# Mutating a minibinder against a Ramlibacter DUF1983 protein

A surface built largely of β-strands poses a mixed chemical problem: backbone groups, charges and hydrophobic side chains lie close together, and a binder must repay the cost of stripping water from each polar group it covers. Here the target is a DUF1983 domain-containing protein from Ramlibacter, possibly just one domain of it, and the binder has 68 residues. All structures, and every gain, loss or tie described, are computed estimates rather than measurements.

Target sequence: MQVPHIFSPGFPSKANEVNENFAALAAAITDLEARVAAVEGAAPIPGKYFLMGYQTGLIPGGPGGAVIEGIVYTGNLTLGDGTTSGNVSAAITESKNELHISPSGSGRQFVQTPETIEGSWNTTSGAALALVMPSDPGQPPRTLRFARGAGRLFIGNHLNAGDGSSVMLFLIRTGNL

Starting binder: EFERKKFSVGKEPSEEFLEYIKENLTPEEIEELFELIEEVGASEVDVYITRKGGKNDLIVAPSSSLRR

Folding the sequences together gives this model.
Amino acid sequence: MQVPHIFSPGFPSKANEVNENFAALAAAITDLEARVAAVEGAAPIPGKYFLMGYQTGLIPGGPGGAVIEGIVYTGNLTLGDGTTSGNVSAAITESKNELHISPSGSGRQFVQTPETIEGSWNTTSGAALALVMPSDPGQPPRTLRFARGAGRLFIGNHLNAGDGSSVMLFLIRTGNL
Amino acid sequence: EFERKKFSVGKEPSEEFLEYIKENLTPEEIEELFELIEEVGASEVDVYITRKGGKNDLIVAPSSSLRR
């Protein structure tokens, strides 16, 4: 960025040239502020996202023991066009590491499960973003709520009612539709 | 020495699961297993069976999922 007027030592500056330099700087700052706003949270919700997440839980058993689990979610998610709502399409991998502990012994298992999800998003459920996804047959849909983070980020934390585990999810916008 | 098995059990349990429990669990243990499955109440569960010296330790847990 260059300003319109360069002043030489030993020569008086003119007020109009000083004011023109200030106007150029103000315009550059305004442009930079718009670019920062676009990065920090002005991006539209429709778009392509990485989904990343981590879930932990302790599943207490009876006399047979317990299971400790850690699950990593990774995948791609598309939030479809809309102003306050739209479609969701996702392809994710659930990578589950389980430690089970019983009176007879303990062991570890690792299972990866690919999964596709279709649902909807909205901004009208009391959160910056909500994803509404189908659940098991005969169960109500699952709603995951996210706060808007810096730039292209949505962050959510959700308790799974079925087993009392918690999951933290991150949606990172990677592009336009 | 011991053996460890995990089964995912939904609406229609697999033939492998049914054959395993018939061959390896006592009738009392089978009854306990299905009581545990019903107590959890989820549409899909994970069943963990650890066998040592003819004894079976049974753990039943709901299957974890973002959609559950």

Each variant is made from, and compared with, the best design so far, called the template. Residues belong to the binder unless marked as the target's.

## 1. T50→H + S64→H

Problem: T50 lies in strand 2 and S64 in the C-terminal loop of a starting design with no reliable docked position. What do two histidines do?

Solution: The predicted effect is strongly positive, and this variant becomes the template. H50 packs against target H100, I101, S102 and S106, hydrogen-bonding to H100, S102 and the G105 backbone. H64 packs against target I59 and E69 and hydrogen-bonds to E69, D163 and, through its backbone, K96. Rings that both pack and hydrogen-bond plausibly suit these polar patches, though the credit cannot be divided.

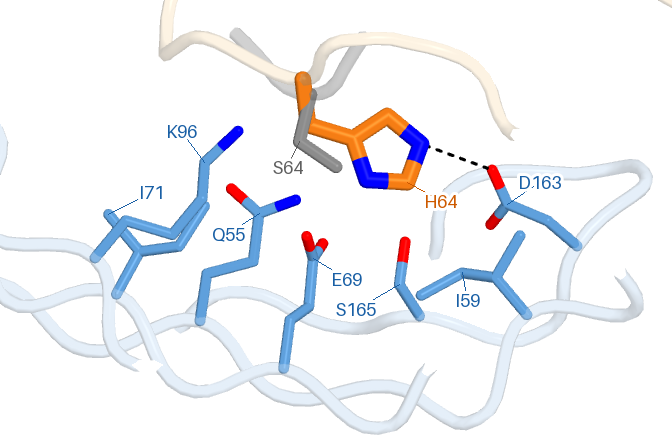
S64→H near target I59, E69 and D163, with the old side chain gray, the new one orange and target residues blue. These views use one predicted model apiece and draw its polar contacts as dashes; the text counts only contacts that most of the models share.

## 2. K6→I + Y48→L

Problem: K6, in strand 1, forms a salt bridge with target E98 and touches Q109. Y48, in strand 2, packs against target V67, E98 and H100 and hydrogen-bonds to E98. How do aliphatic replacements fare?

Solution: The variant ranks far lower. I6 touches only target Q109, and L48 only H100. Target E98 loses both polar partners, a possible cause.

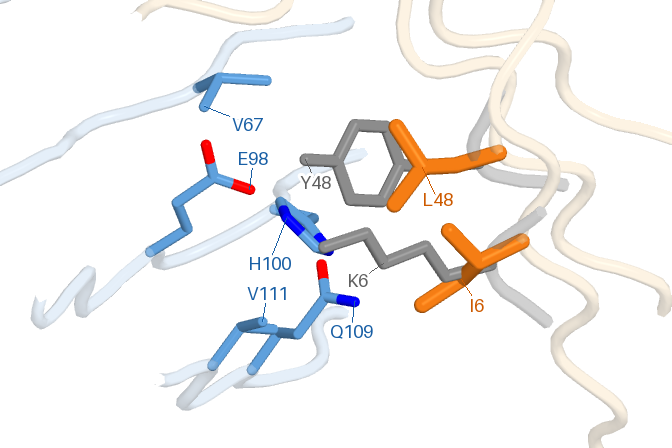
K6→I + Y48→L near target V67, E98 and H100.

## 3. H64→S + L66→I

Problem: H64 bonds to target E69, D163 and K96. Nearby L66 packs against target Y73, I92, L144 and L169, its backbone bonding to E94 and R142. What follows from serine and isoleucine here?

Solution: The pair is predicted to be deleterious. S64 makes no lasting contact, and I66 keeps only target Y73, I92 and R142. Either loss could loosen the tail.

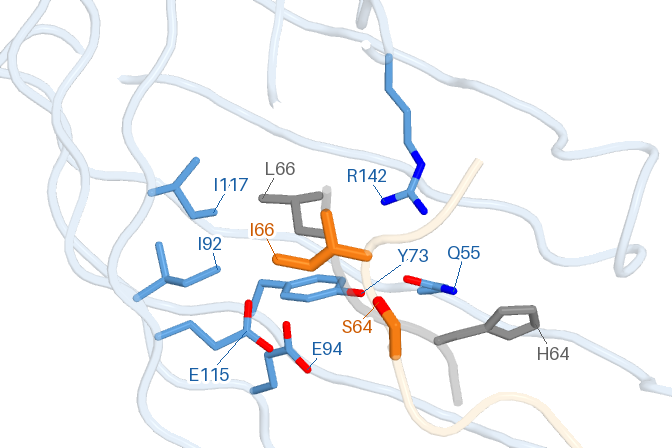
H64→S + L66→I near target Y73, I92 and R142.

## 4. K6→I

Problem: What happens when K6, which contacts target E98 and Q109, is mutated alone?

Solution: The mutation is predicted to be neutral, and the template stays. I6 still touches target Q109, so the salt bridge appears dispensable. This implicates Y48→L in variant 2, alone or in combination.

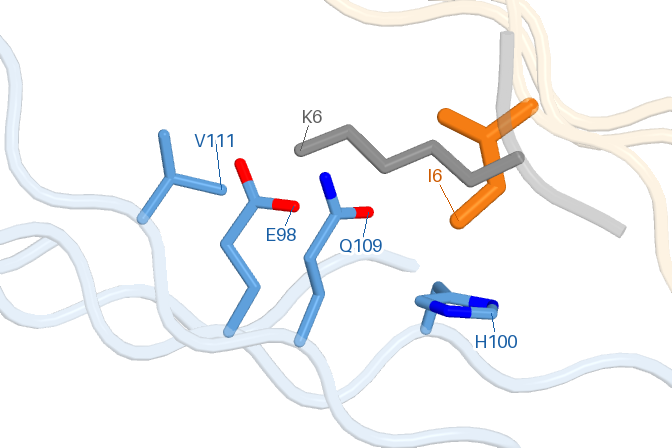
K6→I near target E98 and Q109.

## 5. F2→R + V60→I

Problem: F2, in the N-terminal loop, rests on target S104, G105 and S106. V60, in strand 3, shares a backbone hydrogen bond with target G61. How do arginine and isoleucine compare?

Solution: The predicted effect is strongly negative. I60 keeps the backbone bond, while R2 touches only target S106, bonding to its backbone. A flat ring may cover this stretch of small residues better, but neither mutation is isolated.

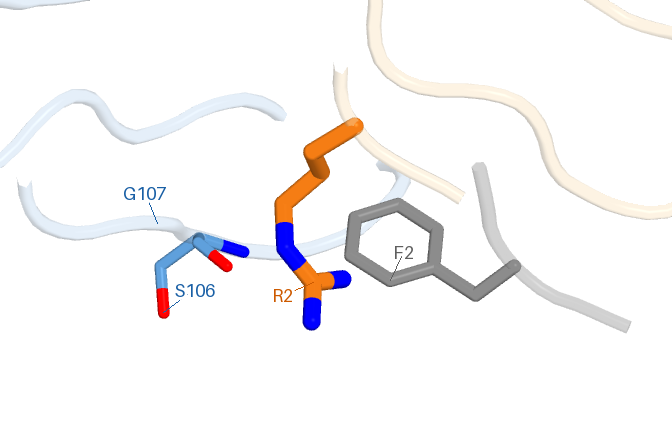
F2→R near target S106 and G107, with the old binder overlaid on the new pose.

## 6. H64→G + L66→V

Problem: H64 lies against target I59 and E69, and L66 against the hydrophobic patch around target Y73. What do smaller residues do?

Solution: They are predicted to be highly damaging, and no dependable binding position emerges. Lost packing and glycine's added flexibility may both contribute.

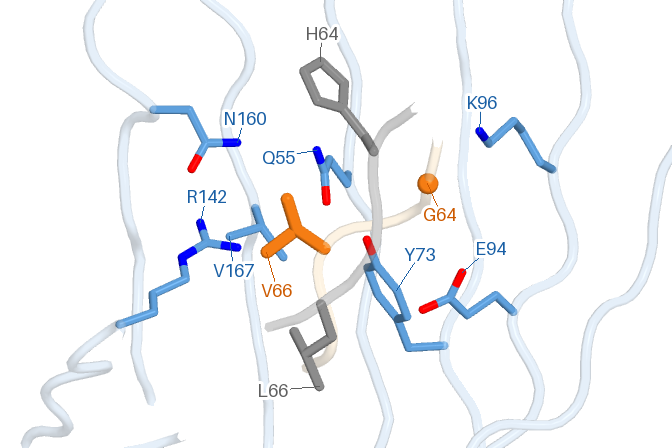
H64→G + L66→V near target Y73, E94 and K96, with the variant overlaid on the earlier pose.

## 7. F2→M + P62→L

Problem: F2 covers target S104 to S106, while P62, in strand 3, grazes target I59 and D163. How does a different hydrophobic pair fare?

Solution: It ranks far lower, with its placement uncertain. Losing the aromatic ring or proline's backbone restraint could be responsible.

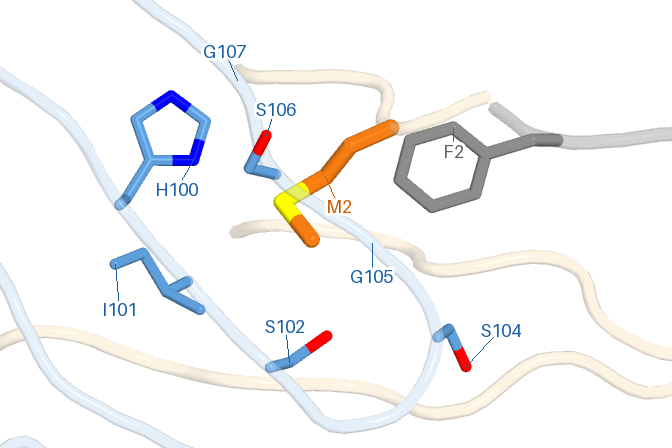
F2→M near target S104, G105 and S106, with the variant overlaid on the earlier pose.

## 8. E32→Y + P62→R

Problem: E32, in helix 2, only brushes target P63, and P62 only brushes target I59 and D163. What do larger residues bring?

Solution: The predicted effect is strongly negative, with no reliable docking. Such faint contacts do not explain it. Both variants lacking P62 lose their placement, hinting at a role in backbone shape.

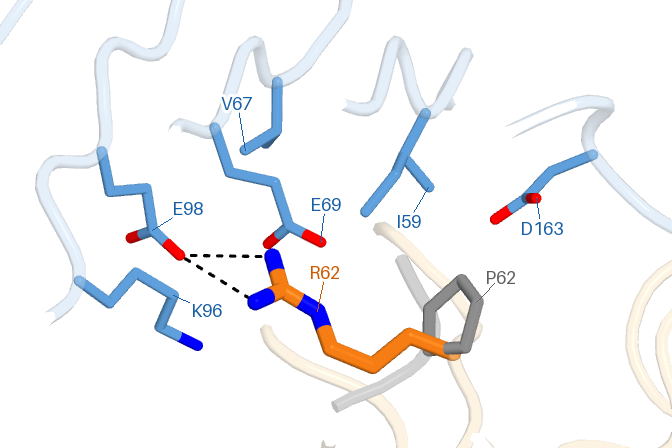
P62→R near target I59, E69 and D163.

## 9. R67→L

Problem: R67, in the tail, forms a salt bridge with target E115, packs on M133 and hydrogen-bonds to the P134 and S135 backbone. What does leucine change?

Solution: The mutation is predicted to be deleterious. L67 packs against target E115 and I117, which in this variant apparently does not repay the lost polar contacts.

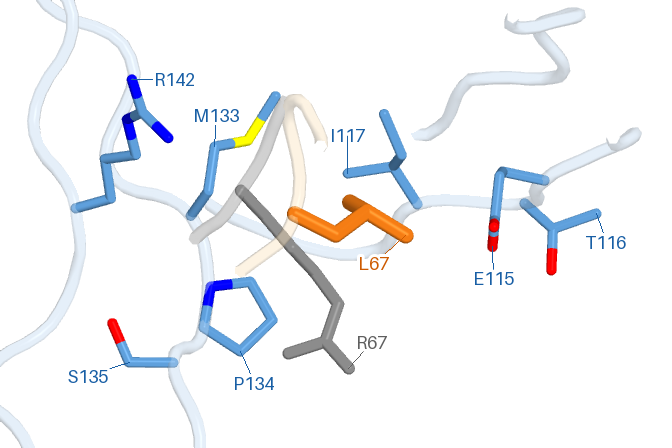
R67→L near target E115, I117 and M133.

## 10. D57→Y + L66→V

Problem: D57, in strand 3, hydrogen-bonds to target S102 and S104, and L66 packs around target Y73 and I92. How do tyrosine and valine fare?

Solution: The variant ranks far lower and cannot be placed with confidence. Tyrosine may be a poor substitute for a carboxylate beside the serines, and valine may underfill the hydrophobic patch.

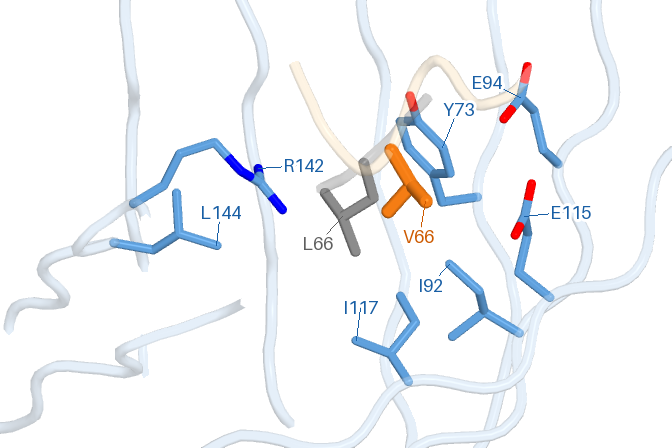
L66→V near target Y73, I92 and L144.

## 11. R68→Y

Problem: The terminal R68 packs against target D136. What does an aromatic residue do here?

Solution: It is predicted to be highly damaging. Y68 makes only a backbone hydrogen bond to target R142, and Y48 and K52 lose packing elsewhere. Positive charge may suit target D136, but the contacts do not fully explain so large a drop.

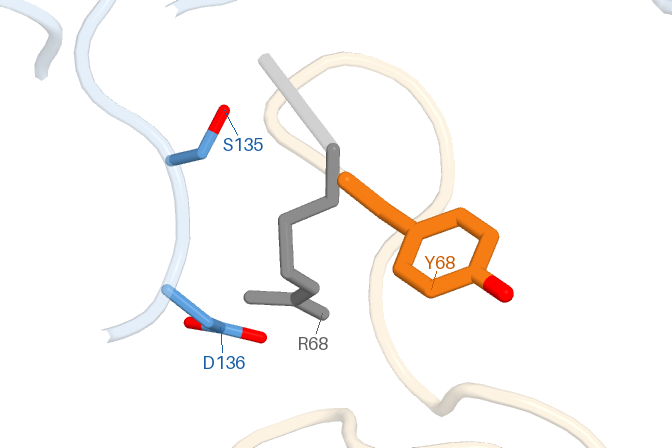
R68→Y near target S135 and D136.

## 12. R4→E

Problem: R4, in strand 1, lightly touches target H100, S106 and G107. What does reversing its charge do?

Solution: The mutation is predicted to be beneficial and joins the template. E4 packs against target H100 and G107 and hydrogen-bonds to Q109. A shorter side chain that accepts hydrogen bonds seems to fit this spot better.

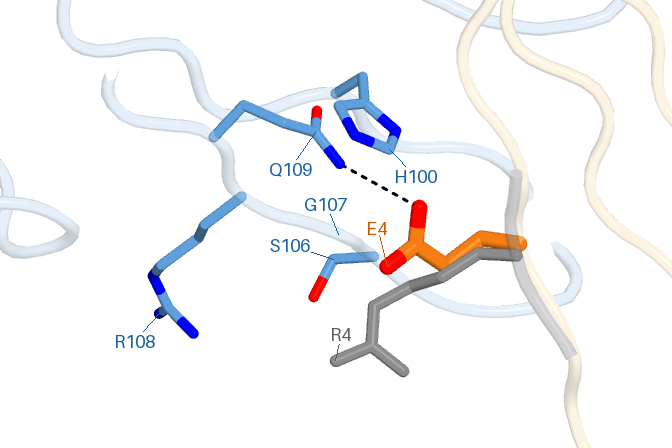
R4→E near target H100, G107 and Q109.

## 13. L66→R + R67→Q

Problem: L66 occupies the hydrophobic patch, and R67 now forms salt bridges with target E115 and D136. How does this polar pair compare?

Solution: The predicted effect is strongly negative. The binder shifts, and both new residues make only glancing contacts. Arginine probably suits the hydrophobic patch poorly, though glutamine may contribute.

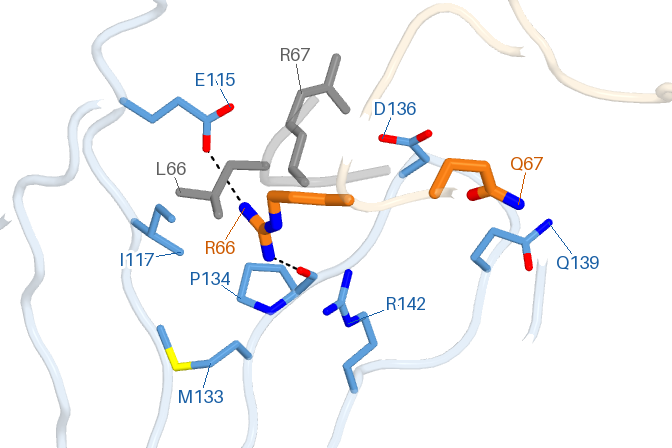
L66→R + R67→Q near target E115, D136 and R142, with the old binder overlaid on the new pose.

## 14. E4→D + K6→R

Problem: E4 contacts target H100, G107 and Q109, and K6 pairs with target E98. Does side-chain length matter when the charges stay?

Solution: The pair is predicted to be tolerated, ranking about level, so the template stays. D4 loses target G107 but keeps H100 and Q109, and R6 retains the salt bridge. The preserved chemistry probably explains the tie.

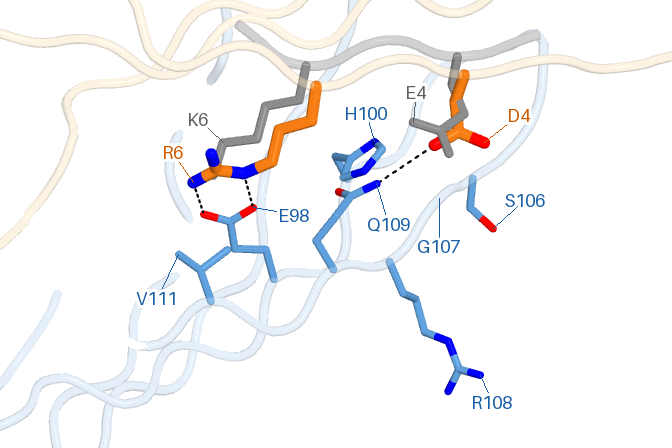
E4→D + K6→R near target E98, H100 and Q109.

## 15. D57→E + I59→Y

Problem: D57 bonds to target S102 and S104, while I59, on the same strand, packs against target G61, G65 and A66. What follows from enlarging both?

Solution: The pair is predicted to be highly deleterious, leaving the binder's position uncertain. Tyrosine may crowd the glycine-rich stretch, though this variant cannot separate the mutations.

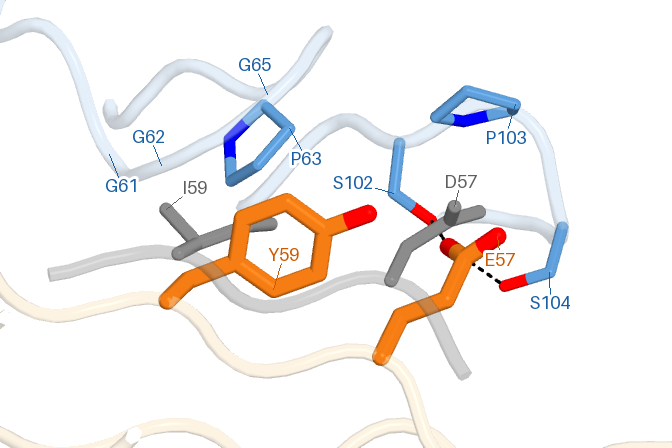
D57→E + I59→Y near target G61, G65, S102 and S104.

## 16. D57→E + R67→V

Problem: D57 bonds to the two target serines, and R67 to target E115, D136 and the P134 and S135 backbone. How do glutamate and valine fare?

Solution: The pair is predicted to be advantageous and joins the template. E57 keeps the serine bonds and adds packing on target P103, while S65 gains a hydrogen bond to target E94. V67 touches target E115 and I117, as the lower-ranking L67 did, so those contacts alone cannot explain the gain, and neither mutation earns sole credit. The result also points to I59→Y as the liability in variant 15.

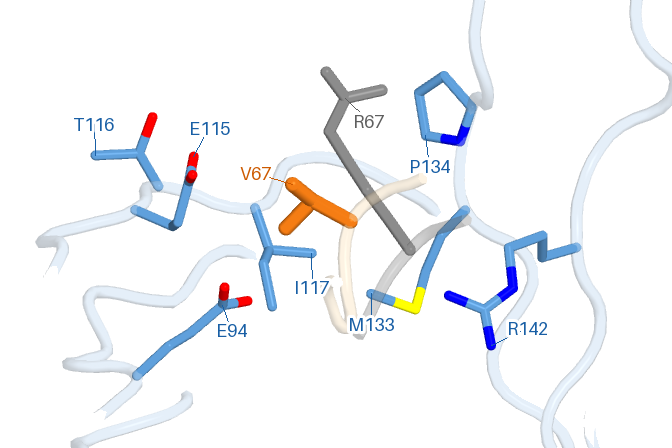
R67→V near target E115, I117 and M133.

## 17. L58→P + L66→F

Problem: L58, in strand 3, grazes target G61, G64 and G65. L66 now packs against target Y73, I92 and L169, with backbone bonds to E94 and R142. What do proline and phenylalanine do?

Solution: The variant ranks far lower. The binder shifts, and F66 packs against target Y73, I92, I117 and L144 but loses both original backbone bonds. Proline, lacking a backbone NH, may also distort the strand.

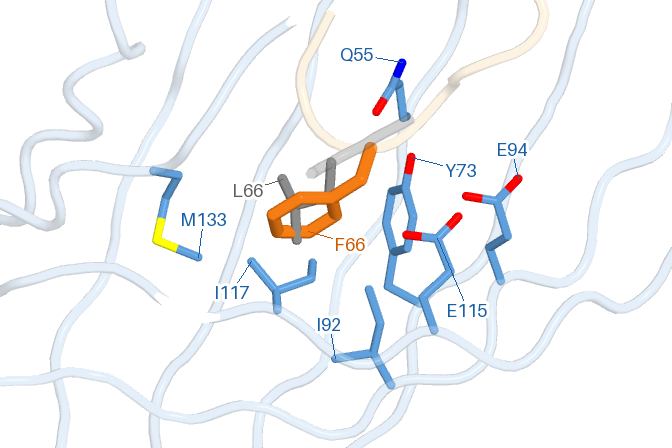
L66→F near target Y73, I92 and I117.

## 18. S65→D + R68→Q

Problem: S65, in the tail, hydrogen-bonds to target E94 and, through its backbone, R142. R68 now only brushes target E115, D136 and R142. What does a more negative tail do?

Solution: The predicted effect is negative. D65 sits near target E69 and D163, Q68 grazes R142, and H64 and L66 each lose a backbone bond. Repulsion between the acids is a plausible cause, though not an isolated one.

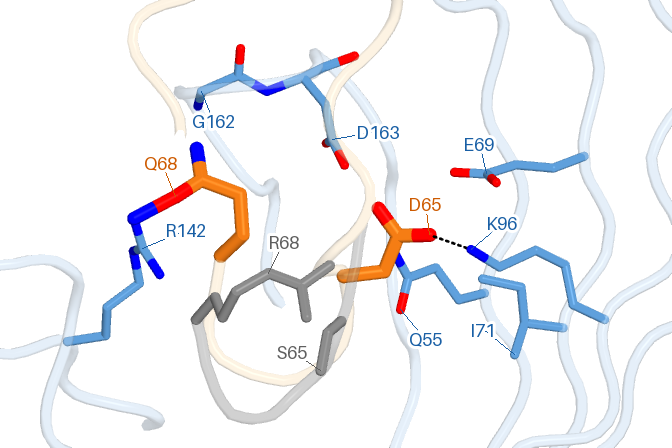
S65→D + R68→Q near target E69, R142 and D163.

## What the predictions favor

The best design is variant 16, which ranks far above the start and has a confidently modelled interface. It carries R4→E + T50→H + D57→E + S64→H + R67→V.

Final binder: EFEEKKFSVGKEPSEEFLEYIKENLTPEEIEELFELIEEVGASEVDVYIHRKGGKNELIVAPSHSLVR

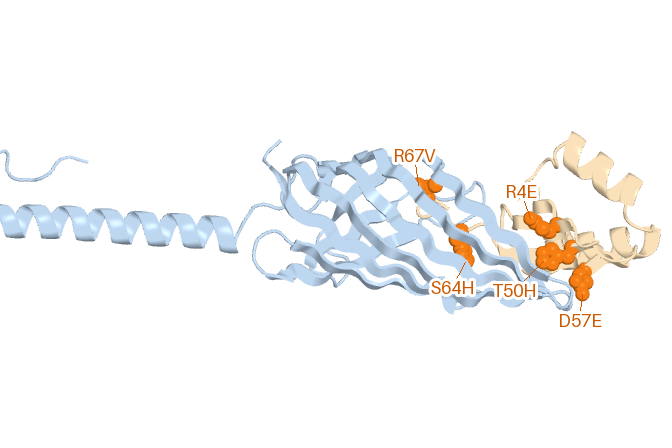
The final complex, with the target pale blue, the binder pale orange and side chains that differ from the start as orange spheres.

Along target E98 to G107, the predictions favor rings and hydrogen-bonding groups: Y48 by E98, H50 by H100 and S102, F2 over S104 to S106, and acids at binder positions 4 and 57. Position 6 is permissive. Strand 3 meets the target's glycine-rich stretch through I59 and the V60 backbone, and its P62 seems worth keeping.

In the tail, the predictions favor H64 beside target E69 and D163, an uncharged hydrogen-bonding residue at 65, and L66 on target Y73 and I92. Every variant replacing L66 ranks lower, although each carries a second mutation. Valine at 67 is supported only alongside E57.

The clearest single mutations to avoid are R68→Y and R67→L. Paired mutations also argue, less directly, against leucine at 48, tyrosine at 57 or 59, proline within strand 3 at 58, small residues at 64, and an acid at 65 facing the target's carboxylates.